# Nanobody swaps on the helical face of KhpA

A helical phenylalanine, with aliphatic and charged neighbours, marked the site where a nanobody met the RNA-binding protein KhpA. All structures here were computer models, and binding effects were predicted from them rather than measured.

Target: MDLLTFIVRELVTKPDEVSVKETNKGNTVIFELSVAPEDTGKIIGKNGKRAQAIRSIMKAKYAKSGKRVVVDILG

Starting nanobody: QLQLVESGGGLVQAGGSLRLSCTASGSAISMGWFRQGPGKEREFVASIRSSSGKTYYVDSVKGRFTISRDNAKNTLYLQMNSLKSEDTAVYYCAALDFEGDELVLHWGKGTRVTVSS

Folding the sequences together gives this model.
């Protein structure tokens, strides 16, 4: 359970269908986020603003380590 | 600006109990507890969803920790029972809120919990 899961569960109607797969490839950490199909819009938000905020929050967590952060929203 | 103040940390013997509090200066859509142990990254501990009151816990604390919230006081609690040395960490309150259309994550300054064996 991680920060991304904490954030996403609060935005969706089916929090138990939230799944995050974390993969480390060199200096990049990749989060593959899956939600119920009806919740995809809630994660993306108007004009993509929620997805952008989520990515910024995740990037801030890894800023001191210098890792590149990718959040891939599946769906 | 949302502000979070944690309290309740301290030194406790293994098997003991502590109750952490976090008072928020206003409402948030979600609040939770994270912790950072020596040499570790900050990790999720527990959260409570504002809309449903549903709780979530990391597996290592299930059955031992209980999160609760007093909405009238904007206060989040973490009751920690059967404490283990592995629970030694700085515990952080986190709050998720919207500022306009922007989603913002707020952190408290943390409260230290030390579990002696």

Numbering is sequential along each chain, not by an antibody scheme. All swaps were in the binder, each step starting from the running best.

## The charged rim and hydrophobic centre

Step 1 combined R49I and L105Y. Arg49 had touched target Glu10 and Pro15 and hydrogen-bonded to the Val12 backbone; Leu105 had met target Leu3 and Ile57. Here the swaps sharply lowered predicted binding. No reliable pose emerged, so a lost bond or crowding by tyrosine remained guesses.

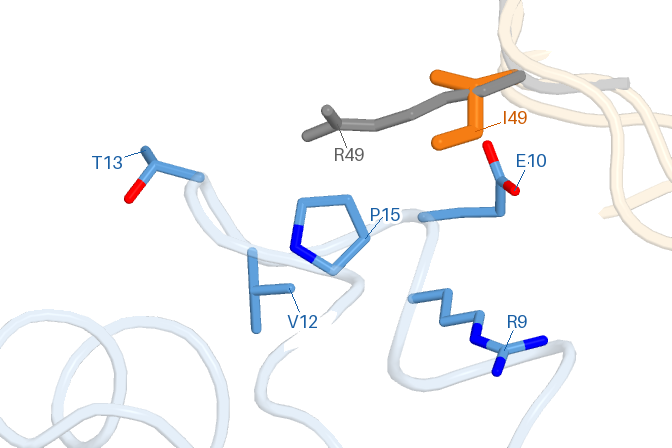
R49I overlaid on the earlier pose near target Glu10, Val12 and Pro15, with the old side chain gray, the new orange and target residues blue. Throughout, dashed lines are the polar contacts of just the one model drawn; some don't hold up in repeat predictions, and the text doesn't count them.

Step 2 made S47G, Y56F and L96F, at residues resting on target Phe6, Arg9 and Ile7, respectively. They rendered the binder far less potent in the prediction. Its placement was uncertain, leaving the cause open.

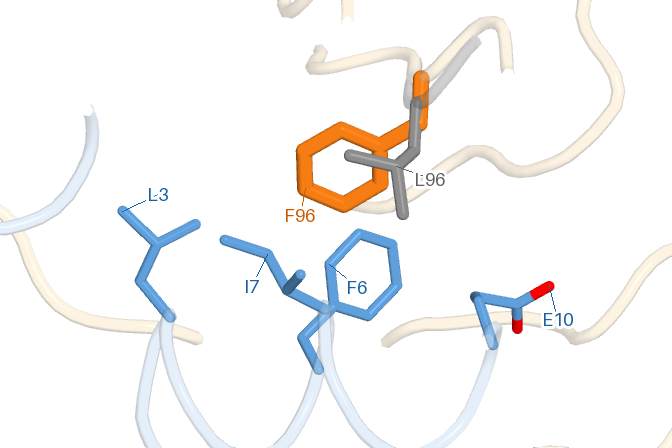
L96F near target Phe6 and Ile7.

Step 3 paired S47A, beside target Phe6, with L103Y, beside target Leu11. Modelled association was strongly disfavored relative to the running best. No convincing complex formed; the serine hydroxyl may have mattered, or tyrosine may have fitted poorly.

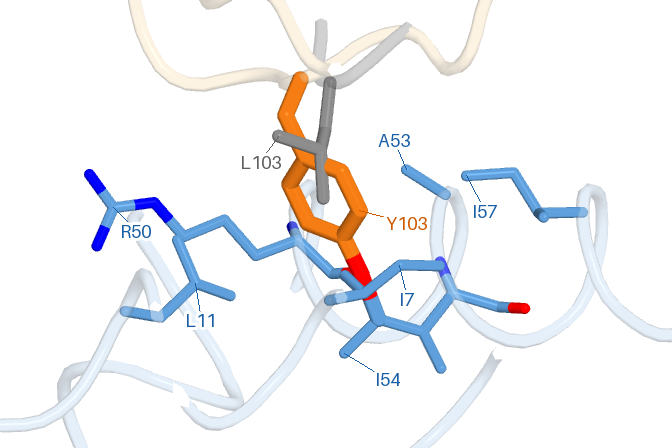
L103Y near target Leu11 and Ile57.

Step 4 introduced M31E, G32T and L96A. Met31 and Gly32 had grazed target Phe6, while Leu96 lay against target Ile7. Bearing these swaps, the binder was predicted to bind much less strongly. It found no dependable pose, perhaps because alanine removed hydrophobic packing or the other swaps disturbed the fold.

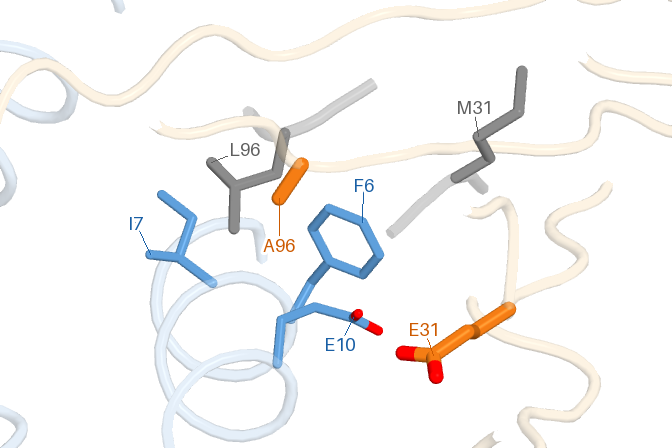
L96A and M31E near target Phe6, Ile7 and Glu10.

## Around target Glu10 and Pro15

Step 5 made S30A and D101G. Ser30 had rested on target Glu10, and Asp101 had brushed target Lys49. The pair improved predicted binding and was carried forward. Ala30 stayed against Glu10, Gly101 made no lasting contact, and binder Leu96 gained target Phe6. The loops may have settled more snugly, though neither swap was tested alone.

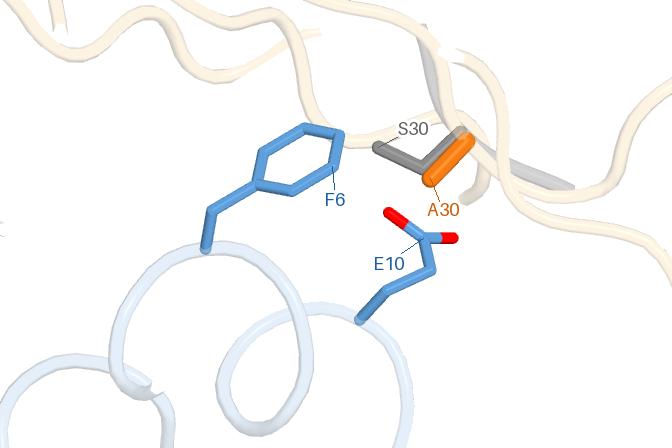
S30A near target Phe6 and Glu10.

Step 6 combined A30V, R49Y and L103R. Ala30 had touched target Glu10, and Leu103 target Leu11 and Ile57. Arg49 had met target Pro15 and bonded to the Arg9 and Val12 backbones. Here computed binding fell steeply. The pose was unresolved, but burying arginine's charge among aliphatic side chains would plausibly be costly.

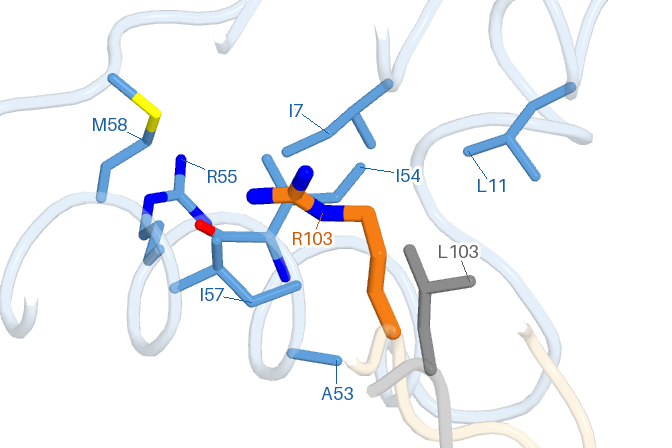
L103R overlaid on the earlier pose near target Leu11 and Ile57.

Step 7 made I29N, R49E and K54R. Ile29 had skimmed target Glu10 and Leu11, Arg49 had the contacts just described, and Lys54 had formed a salt bridge with target Asp16. The swaps rendered the binder more potent in the model, and all were kept. Asn29 lay against Glu10, Glu49 retained only Pro15, and Arg54 preserved the bridge. Binder Ala30 gained a backbone hydrogen bond to Glu10, while binder Phe98 shifted from target Arg50 to Glu10 and Leu11. A closer fit around Glu10 may have outweighed the lost bonds.

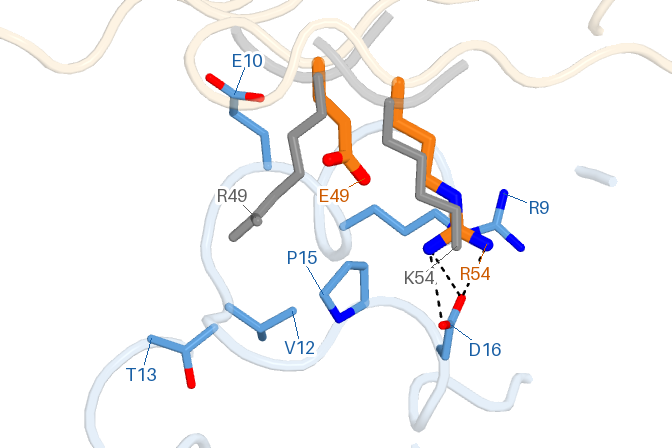
R49E and K54R near target Pro15 and Asp16.

## Target Arg9 and the aliphatic patch

Step 8 paired Y56L with L105A. Tyr56 had leaned on target Arg9, and Leu105 on target Leu3 and Ile57. Predicted association was heavily disfavored relative to the running best. No trustworthy pose remained, possibly because both smaller side chains covered less of the target.

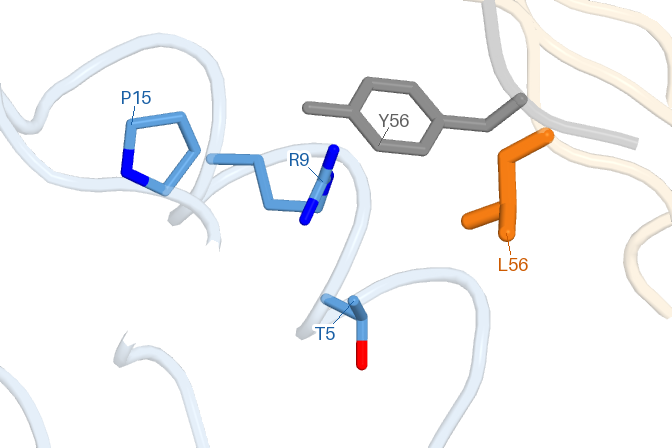
Y56L near target Arg9 and Pro15.

Step 9 made Y56E, F98Y and L105I, revisiting those positions and adding Phe98, which had covered target Glu10 and Leu11. Bearing these swaps, the binder was expected to bind far less strongly. Glu56 formed a salt bridge with target Arg9, and Tyr98 bonded to the Glu10 backbone. However, Ile105 lost target Leu3, binder Asn29 left Glu10, and binder Ala30 lost its backbone bond and its contact with target Phe6. The new polar contacts apparently could not repay these losses.

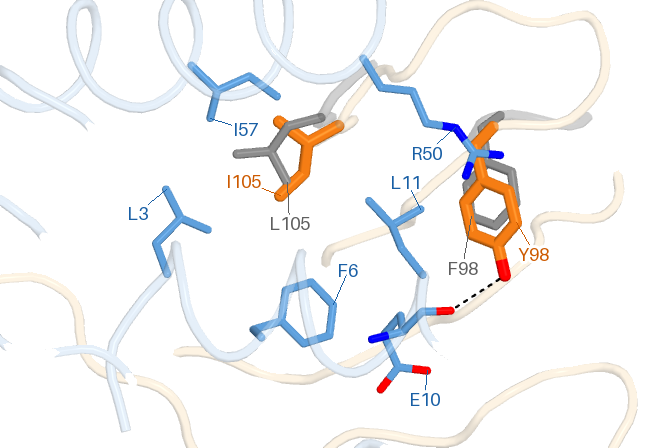
F98Y and L105I near target Leu3, Glu10, Leu11 and Ile57.

Step 10 combined E49L, S50Y and L103F. Glu49 had touched target Pro15, Ser50 had bonded to target Glu10 through backbone and side chain, and Leu103 had nestled among target Leu11, Ala53, Ile54 and Ile57. The combination impaired predicted binding. Leu49 added target Arg9, and Phe103 added target Ile7 and Arg50, but Tyr50 kept only the backbone bond and binder Ala30 lost its own. Weaker hydrogen bonding to Glu10 probably outweighed the broader packing.

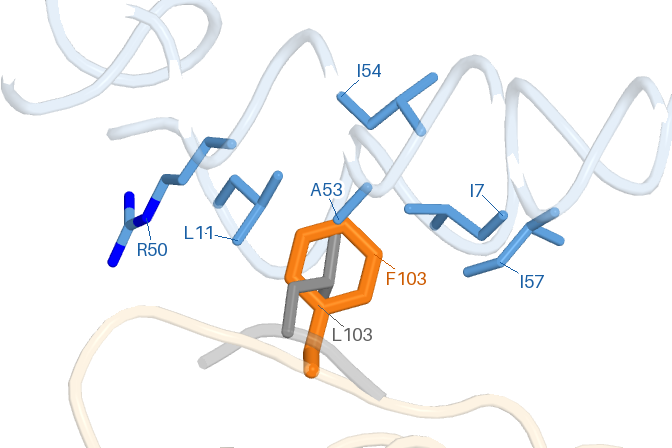
L103F near target Ile7, Leu11, Arg50 and Ile57.

## The helix face at target Phe6 and Ile7

Step 11 introduced N29V, S47R and S50D. Asn29 had touched target Glu10, Ser50 had bonded to it, and Ser47 had adjoined target Phe6. Here predicted binding dropped greatly. The binder could not be placed reliably; arginine may have crowded Phe6, or aspartate repelled Glu10.

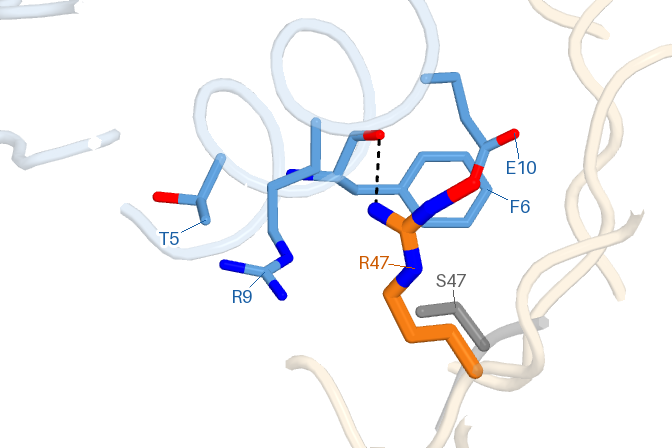
S47R near target Phe6 and Arg9.

Step 12 made L96I and F98W. Leu96 had spanned target Phe6, Ile7 and Glu10, and Phe98 target Glu10 and Leu11. The swaps left the modelled binder less potent than the running best. Both new side chains lost Glu10, and binder Ala30 lost its backbone bond, suggesting that shape mattered beyond hydrophobicity.

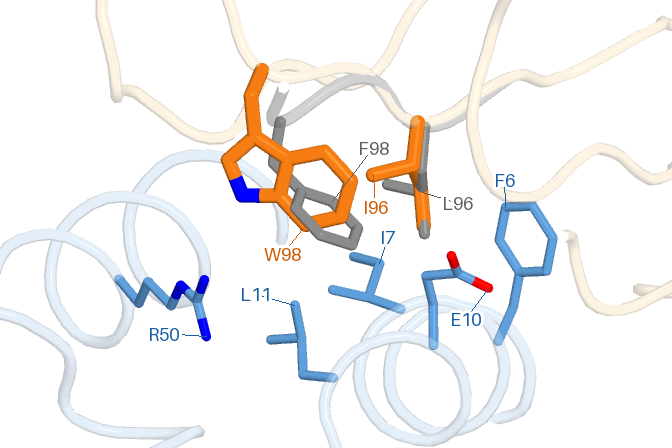
L96I and F98W near target Phe6, Ile7, Glu10 and Leu11.

Step 13 combined Y56E, L96V and L103I, whose old residues had met target Arg9, the Phe6 face and the Leu11 patch, respectively. Computed association was strongly disfavored. Glu56 paired with Arg9 and Ile103 added target Ile7 and Arg50, yet Val96 reached only Phe6. The bonds from binder Ala30's backbone and Ser50's side chain to target Glu10 vanished, a likely cost.

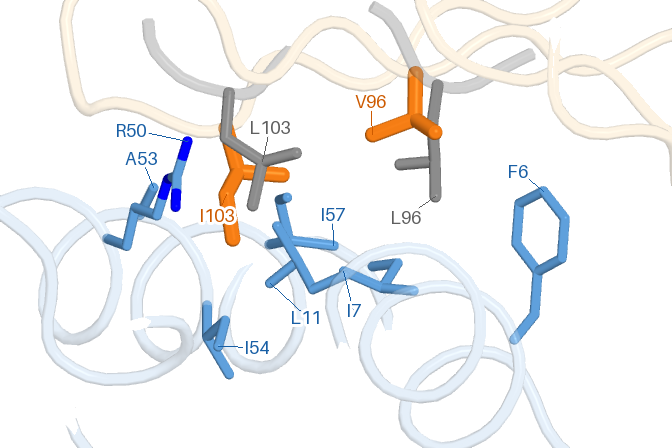
L103I and L96V near target Phe6, Ile7 and Leu11.

Step 14 paired A30F with L96V. Both old residues had contacted target Phe6 and Glu10, with Leu96 also reaching target Ile7. Bearing these swaps, the binder bound far less strongly in the prediction. No clear pose emerged; phenylalanine may have been too large for alanine's space.

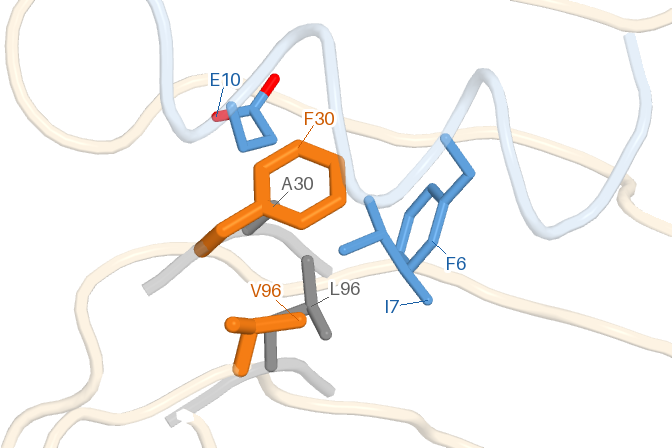
A30F and L96V near target Phe6, Ile7 and Glu10.

## The rim from target Arg9 to Asp16

Step 15 made E49R, beside target Pro15, and L96V, on target Phe6, Ile7 and Glu10. The pair impaired modelled binding. Arg49 regained its bond to the target Val12 backbone, but Val96 again touched only Phe6, and binder Ala30 lost its bond to Glu10. Valine was probably too short, although it was never tested alone.

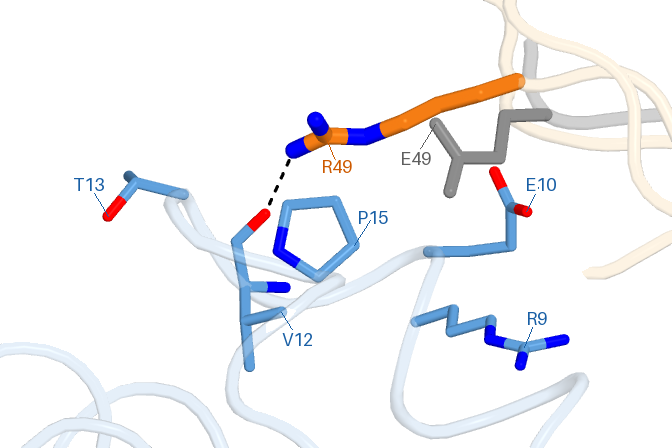
E49R near target Val12 and Pro15.

Step 16 combined E49V and G100R. Glu49 had rested on target Pro15, while Gly100 had no persistent partner. Here the swaps raised predicted binding and were kept. Val49 met target Arg9, and binder Tyr56 gained packing against target Pro15 and Asp16, plus a hydrogen bond to Asp16. Binder Phe98 and Leu103 shed some contacts. Valine may have let Tyr56 settle onto the rim, but Arg100, though without steady contact, could have contributed indirectly.

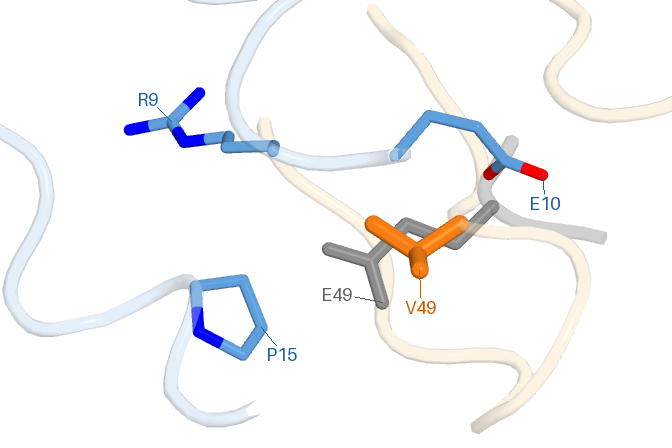
E49V near target Arg9 and Pro15.

## The whole interface

Step 16 gave the overall best design, carrying I29N, S30A, R49V, K54R, G100R and D101G. Its interface was modelled confidently, and its predicted binding far exceeded the start's.

Final nanobody: QLQLVESGGGLVQAGGSLRLSCTASGSANAMGWFRQGPGKEREFVASIVSSSGRTYYVDSVKGRFTISRDNAKNTLYLQMNSLKSEDTAVYYCAALDFERGELVLHWGKGTRVTVSS

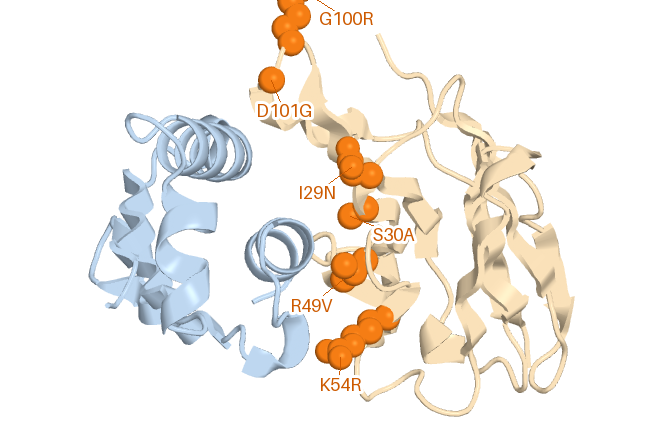
The final complex, with the target pale blue, the binder pale orange and side chains that differ from the start as orange spheres.

Because swaps always came in groups, preferences at single positions remained inferences. The predictions favored enclosing target Glu10 with binder Asn29, a small Ala30 and a hydrogen-bonding Ser50. They favored leucines at binder positions 96, 103 and 105 against the hydrophobic helix faces, and phenylalanine at 98. Binder Phe34, Ser47 and Trp107 covered the patch around target Leu3 and Phe6. At the rim, they favored binder Val49 and the aromatic Tyr56 against target Arg9, with a positive residue at binder position 54 facing target Asp16. They disfavored designs with bulk at binder positions 30, 47 or 50, shorter or beta-branched residues at 96, or charge at 103, and those that gained contacts at the expense of the existing hydrogen bonds to Glu10.